The target is UPF0235 protein EDC61_10685, from Pseudomonadota.

Target sequence: MLIPAWLRPANGGCELALHIQPGASKSGIAGLHGEALKVRIQAPPVEGAANAALLAFIAKALGLAPREVKLLRGEKSRQKTLWVALTPEAVLARLELPPT

Starting nanobody sequence: EVQLLESGGGLVQPGGSLRLSCAASGFTFSGYGMSWVRQAPGKGPEWVSGISKNEIVIYYADSVKGRFTISRDNSKNTLYLQMNSLRAEDTAVYYCAKLSYDRNDKLHVYRGQGTLVTVSS

Here is the predicted structure of the unmutated complex.
């Protein structure tokens, strides 16, 4: 199984490379932005609100507890790296995405 | 037995539009993610677009973003692809695909016979 560029195994789970589009009318996953997964987030255009909304959205989409999703890099950037307590294969299955 | 029947293909001029449909039967349609895959002559298959069962995840290949829209109607067991601003490079056989992940997160892809889209002057 080929793993997409936006997923990387790490630390007993995997890292997700995301491109965040804040201020959306509805949160959702919208394909790729370059090699990152594009995520639209329904939150005010205030940096802290978008990060909190993103973490909650990803946890819910993957069926994870809050401690199982962490923001690793990009706190003040639209290019963010999250860590999740799932294999890359499990992330793809739970999001219902094909491998590359 | 999974059955997927694509329709709506045909010959269209560049800049034109087509709407593809996929009638699904033999499984609980609302329980699975669905995708469109295309294969141009002499090329390998390409994932064009996908939509999760609850529509939270929708993706498009870069080559079709802004021109194609995937949708589903779970009450009619039907998947759609609206294709606008068609280009010659969109010429391909388009397949409806069911994405089935087993208990080990292994993907099993089921597809129909396909519908031909030809974009030509």
């Amino acid at each position: 199984m080929l793993i997409p560029a936006w997923l990387r195994p790490a630390n007993g789970g995997c890292e997700l490379a995301l491109h965040i589009q804040p201020g959306a009318s509805k949160s959702g996953i919208a394909g790729l932005h370059g090699e990152a997964l594009k995520v639209r987030i329904q939150a005010p255009p205030v940096e802290g609100a978008a990060n909190a909304a993103l973490l909650a959205f990803i946890a819910k989409a993957l069926g994870l507890a809050p401690r199982e999703v962490k923001l690793l890099r990009g706190e003040k950037s639209r290019q963010k790296t999250l860590w999740v307590a799932l294999t890359p294969e499990a992330v793809l299955a739970r999001l219902e995405l094909p491998p590359t | 037995e999974v059955q997927l029947l694509e329709s709506g293909g045909g010959l269209v001029q560049p800049g034109g539009s087509l709407r593809l449909s996929c009638a699904a039967s033999g499984f609980t349609f609302s329980g699975y993610g669905m995708s469109w895959v295309r294969q141009a002559p002499g090329k390998g298959p390409e994932w064009v677009s996908g939509i999760s069962k609850n529509e939270i995840v929708i993706y498009y290949a870069d080559s079709v973003k802004g021109r194609f829209t995937i949708s589903r109607d779970n009450s009619k067991n039907t998947l759609y692809l609206q294709m606008n601003s068609l280009r010659a490079e969109d010429t391909a056989v388009y397949y409806c695909a069911k994405l089935s992940y087993d208990r080990n997160d292994k993907l099993h892809v089921y597809r129909g016979q396909g519908t031909l889209v030809t974009v030509s002057s």

Every effect reported here rests on how a computer model rates the interface it predicts, so structures and outcomes alike are computed rather than measured.

What does Y101→I do in the binder's CDR3, where the tyrosine rests against target L92 and A93 and hydrogen-bonds to the backbone of L97?

Prediction: The calculation strongly disfavors it, so the starting design remains the baseline. Isoleucine keeps only the A93 contact, probably for lack of reach and a hydroxyl. The binder also shifts, and its S52 and K53 lose contacts with target E96.

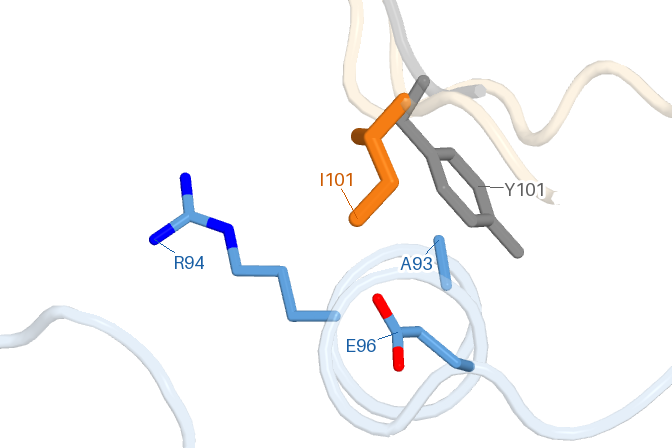
Y101→I near target A93, R94 and E96, with the old binder laid onto the new pose, the old side chain gray, the new one orange and target residues blue. Throughout, dashed lines are the polar contacts of just the one model drawn; the text goes by what most predictions agree on, which may be fewer bonds.

Binder D105, also in CDR3, lies against target E89, A90 and A93. How does D105→G fare?

Prediction: This mutation is predicted to diminish binding sharply. Glycine makes no lasting contact, and the binder's framework K65 loses its hydrogen bond to the target L32 backbone. In this pose, the aspartate's packing seems worth keeping.

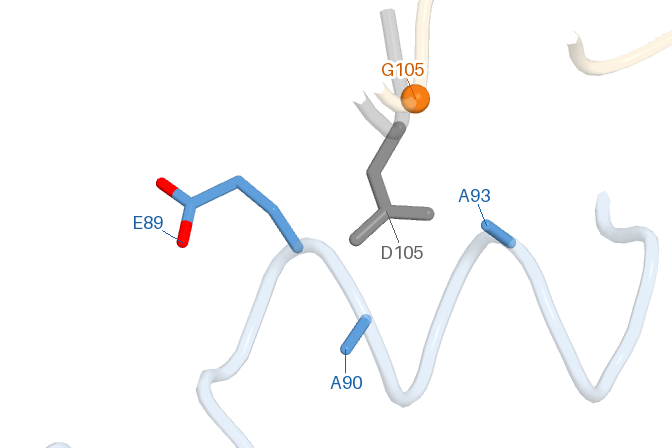
D105→G beside target E89, A90 and A93.

What if Y101→K puts a flexible, charged side chain where the binder's tyrosine meets target L92, A93 and L97?

Prediction: The mutant is heavily disfavored. Lysine touches target A93 and R94 but, like isoleucine, gives up L92 and the hydrogen bond to L97. Length alone apparently cannot replace the ring and hydroxyl.

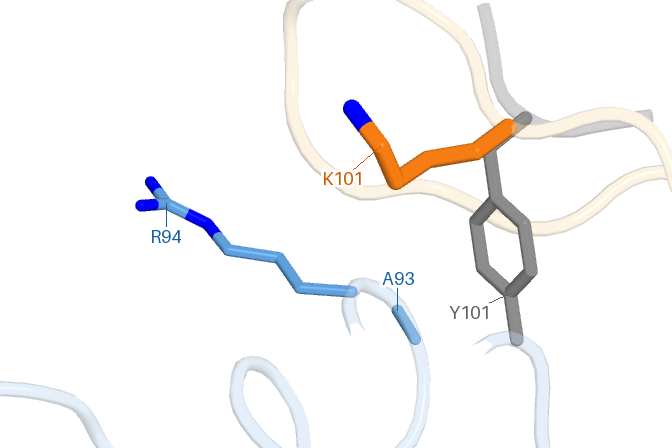
Y101→K near target A93 and R94, with the old binder laid onto the new pose.

In CDR2, binder Y59 sits against target P98. What comes of Y59→I?

Prediction: Binding is predicted to diminish greatly. Isoleucine contacts target G31 and L97 instead, and binder K65 loses its bond to target L32. Aromatic rings stack well on proline, which may explain the preference for tyrosine.

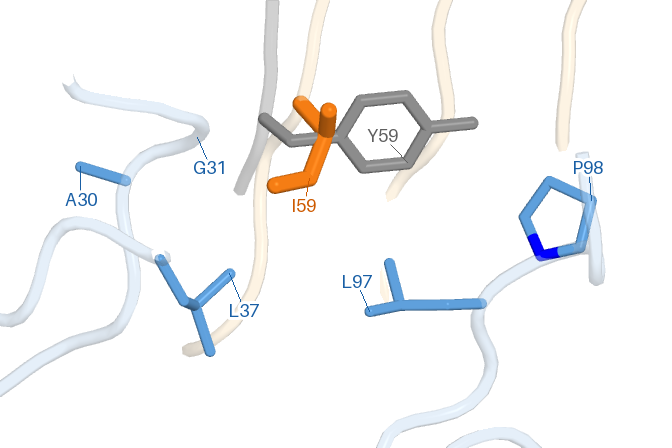
Y59→I among target G31, L97 and P98.

Binder L99 in CDR3 only grazes target E96 and P98. What happens when L99→A shortens it?

Prediction: The calculation strongly disfavors alanine and finds no reliable placement for the binder. Leucine's faint contacts do not explain so large an effect.

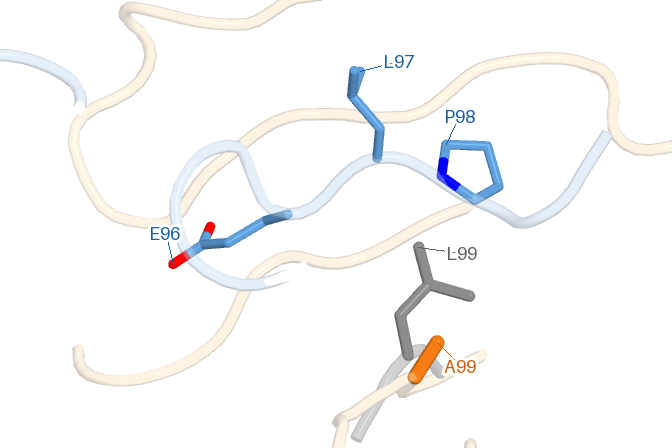
L99→A near target E96, L97 and P98.

How about L99→R, which turns that light contact with target E96 and P98 over to a positively charged side chain?

Prediction: Arginine is predicted to diminish binding steeply. A salt bridge to E96 might seem plausible, but no convincing complex emerges. Perhaps leucine's size and hydrophobicity help support CDR3.

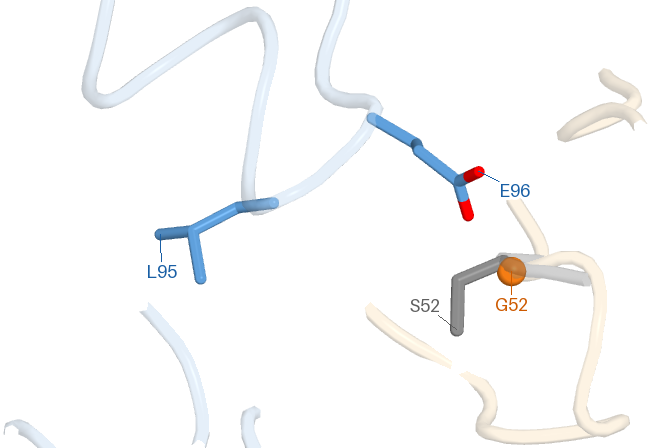
L99→R alongside target E96 through P99.

Binder S52 in CDR2 touches target E96. What is the effect of removing its side chain with S52→G?

Prediction: This mutant is strongly disfavored, and its docking becomes uncertain. Glycine may both sacrifice the contact and loosen the loop.

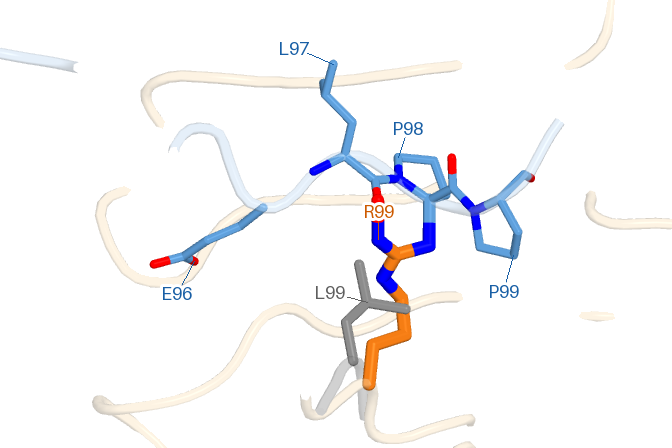
S52→G near target L95 and E96, with the mutant laid onto the earlier pose.

Next door, binder K53 leans on target E96, forming a salt bridge and a backbone hydrogen bond with it. Where does K53→Y lead?

Prediction: Tyrosine is predicted to boost binding, and this mutant becomes the baseline. The binder shifts so that Y53 lies against target L62 and R94, hydrogen-bonds to the backbones of L62 and G63, and pairs backbone to backbone with R94.

In CDR1, binder Y32 now touches target A93, G33 bonds to the A93 backbone, and S35 bonds to target E96. Binder S52, I56 and V57 lose contacts with target E96, I29 and L97, respectively. The gain probably reflects this whole rearrangement, which gives the ring a surface to cover and E96 a new polar partner.

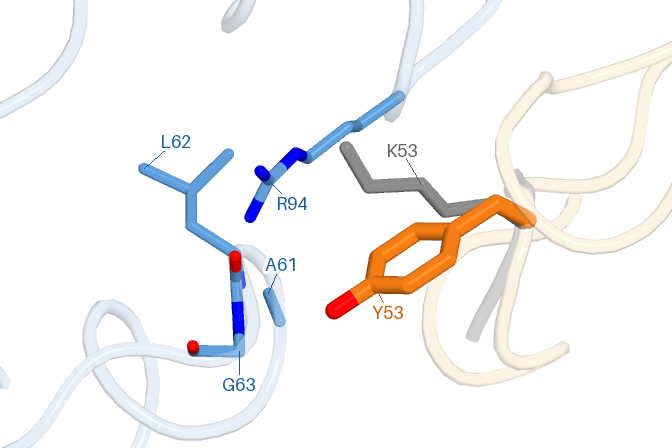
K53→Y near target L62, G63 and R94, with the old binder laid onto the new pose.

Binder G33 now shares a backbone hydrogen bond with target A93. What does adding a side chain through G33→N do?

Prediction: It is heavily disfavored, leaving no dependable pose. With the backbones so close, there is probably little room for asparagine.

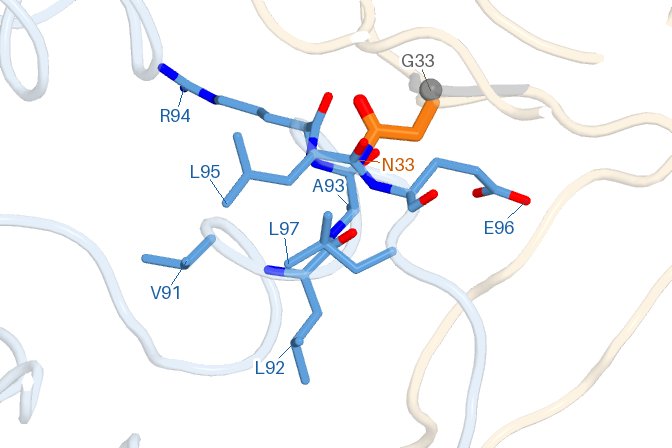
G33→N along target V91 through L97, with the mutant laid onto the earlier pose.

Binder V57 in CDR2 nestles against target I29 and L95. How does the similarly shaped side chain of V57→T compare?

Prediction: Threonine is predicted to diminish binding greatly, and the complex is no longer well defined. Swapping a methyl for a hydroxyl likely leaves a polar group without a partner in this hydrophobic patch.

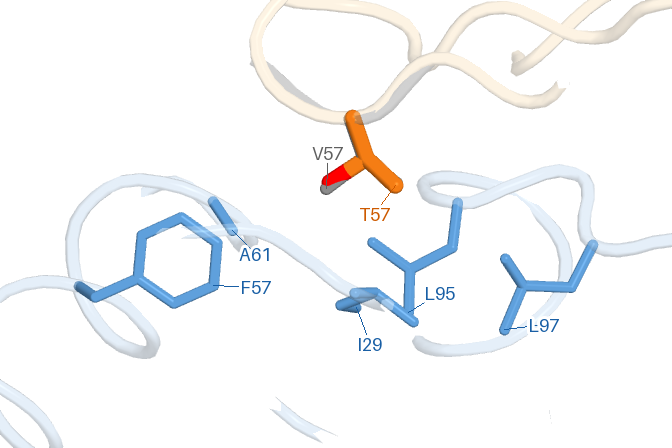
V57→T near target I29, F57 and L95, with the mutant laid onto the earlier pose.

What follows from Y53→P, given that the binder's tyrosine engages target L62, G63 and R94?

Prediction: Proline is strongly disfavored, and the binder's position becomes unclear. It lacks both the aromatic ring and a backbone NH, so packing and hydrogen bonding may suffer together.

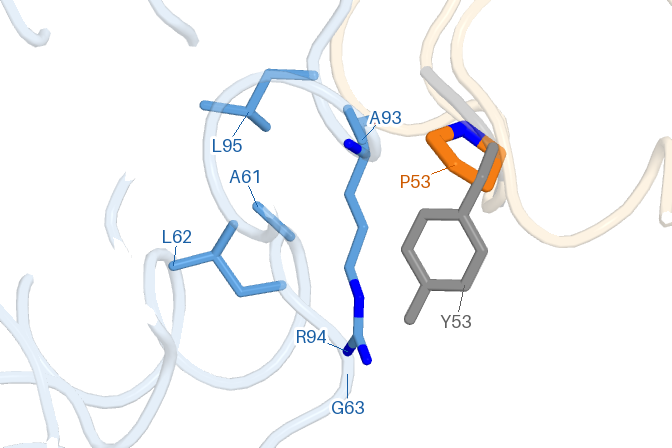
Y53→P near target L62, G63 and R94, with the mutant laid onto the earlier pose.

Binder N54 in CDR2 hydrogen-bonds to the backbones of target K60 and A61. What does N54→K bring?

Prediction: Predicted binding diminishes sharply, with no trustworthy pose. Asparagine's short amide seems suited to the backbone of this helix in a way that a long, mobile lysine is not.

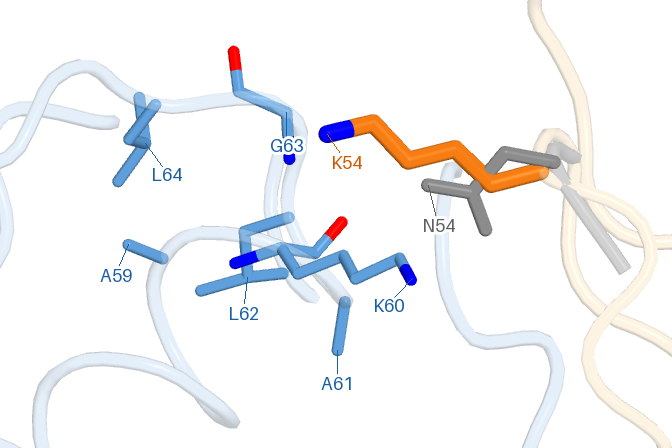
N54→K beside target K60 and A61, with the mutant laid onto the earlier pose.

In the current baseline, binder L99 contacts target E96 and P99, and its backbone hydrogen-bonds to E96. How is L99→Y received?

Prediction: The calculation heavily disfavors it and cannot settle on an arrangement. The ring may be too bulky. Together with the alanine and arginine mutants, this suggests a need for a medium-sized hydrophobic residue.

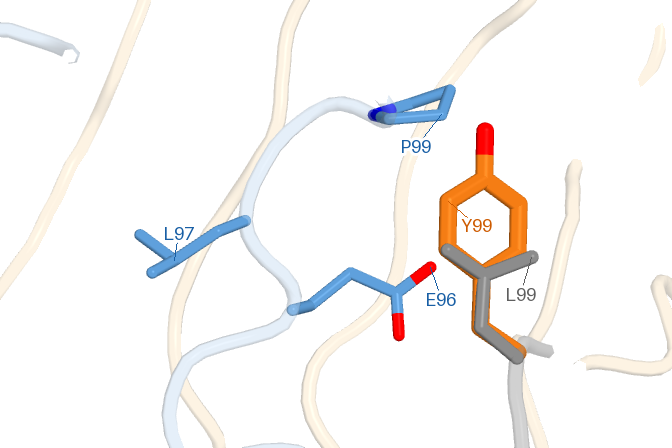
L99→Y near target E96, L97 and P99.

Binder I56 in CDR2 rests on target K60 and A61. What happens when I56→L moves its branch point?

Prediction: The mutation is predicted to diminish binding by a wide margin. Leucine retains K60 but loses A61, suggesting that branching near the backbone fits this helix better.

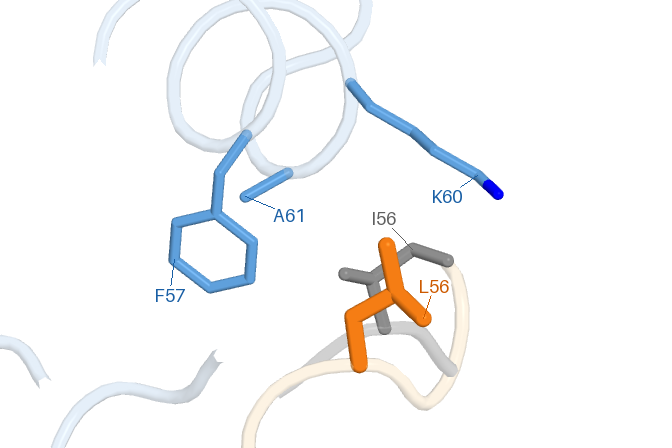
I56→L against target F57, K60 and A61.

And V57→I, which adds a carbon where the binder meets target I29 and L95?

Prediction: Isoleucine is strongly disfavored. It keeps target I29 and reaches F57 and A61, but lets go of L95. Considering threonine as well, this site appears sensitive to both size and polarity.

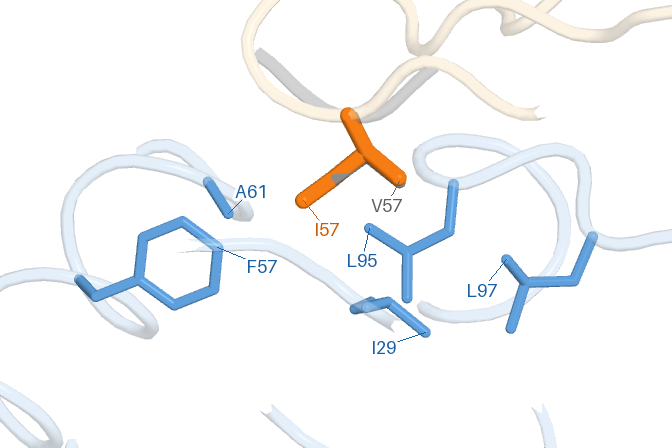
V57→I among target I29, F57, A61 and L95.

Binder Y101 currently lies against target L92. What does the larger ring of Y101→W do?

Prediction: Tryptophan is predicted to diminish binding severely, and no credible pose results. Aromatic character alone seems insufficient, as the double ring may not fit where tyrosine does.

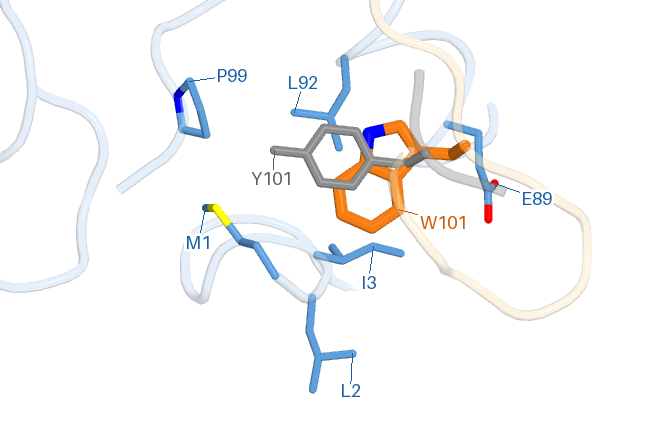
Y101→W near target L2, L92 and P99, with the mutant laid onto the earlier pose.

With Y53 in place, binder D105 touches target I3 and sits near the negatively charged E89. How does D105→G fare in this setting?

Prediction: The calculation strongly favors it, and G105 joins Y53 in the baseline. Glycine only brushes target L2 and I3, and binder W47 loses its contact with target P98. Relief of charge repulsion is the likely benefit. In the starting pose, aspartate's packing along the target helix may have outweighed that cost, which would explain the opposite result there.

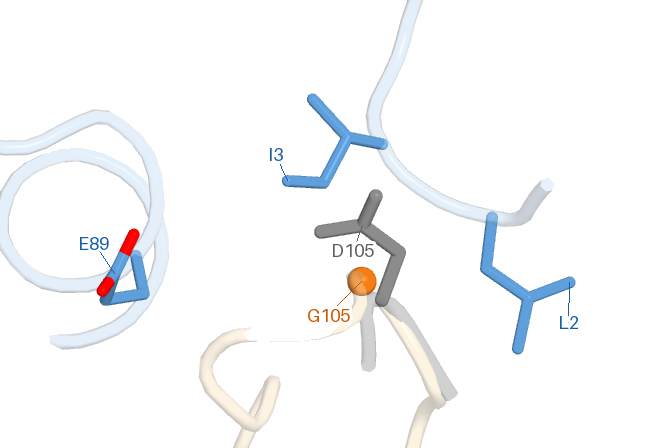
D105→G near target L2, I3 and E89.

What about N54→L, which puts a nonpolar side chain of similar size where the binder hydrogen-bonds to the backbones of target K60 and A61?

Prediction: Leucine is predicted to diminish binding greatly. It loses those bonds and merely skims target K60 and G63, although binder Y53 gains hydrogen bonds to target L62 and R94. As with lysine, the missing amide is the likely problem.

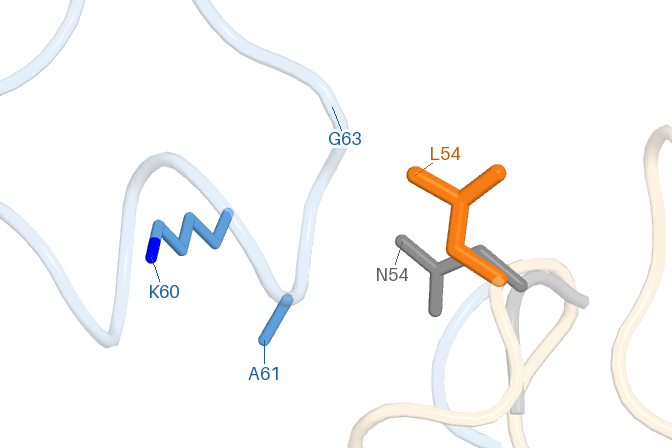
N54→L beside target K60, A61 and G63.

The best design overall carries K53→Y/D105→G and is predicted to bind far better than the starting nanobody.

Final sequence: EVQLLESGGGLVQPGGSLRLSCAASGFTFSGYGMSWVRQAPGKGPEWVSGISYNEIVIYYADSVKGRFTISRDNSKNTLYLQMNSLRAEDTAVYYCAKLSYDRNGKLHVYRGQGTLVTVSS

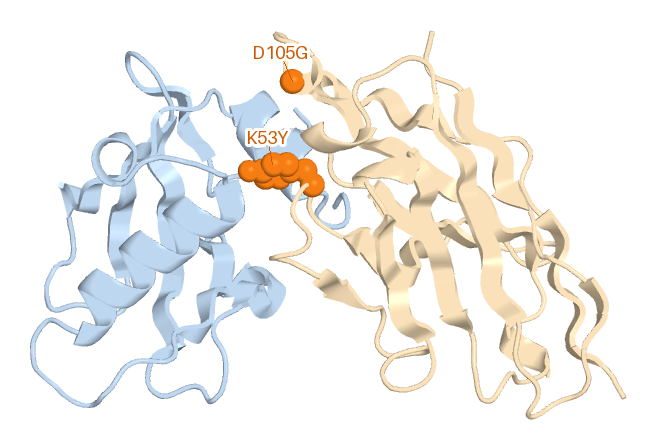
The final complex, with the target pale blue, the binder pale orange and the K53→Y/D105→G positions shown as orange spheres.

Against this target, the predictions favor a binder that combines hydrogen bonds to the target backbone with closely fitted hydrophobic side chains. In CDR2, that means tyrosine at 53 against target L62 and R94, asparagine at 54 for the K60 and A61 backbones, isoleucine at 56 on the same helix, and valine at 57 against I29 and L95. Binder S52 and Y59 are also preferred, though each is tested only in the starting pose. In CDR1, glycine at 33 allows a close approach to target A93.

In CDR3, the calculation favors leucine at 99 beside target E96 and P99, tyrosine at 101 against target L2 and L92, and, once Y53 is present, glycine at 105. It argues against keeping an acid near target E89 in that pose, adding bulk at binder positions 33, 57, 99 or 101, and replacing the amide at 54. Even conservative swaps at 56 and 57 carry a large predicted cost.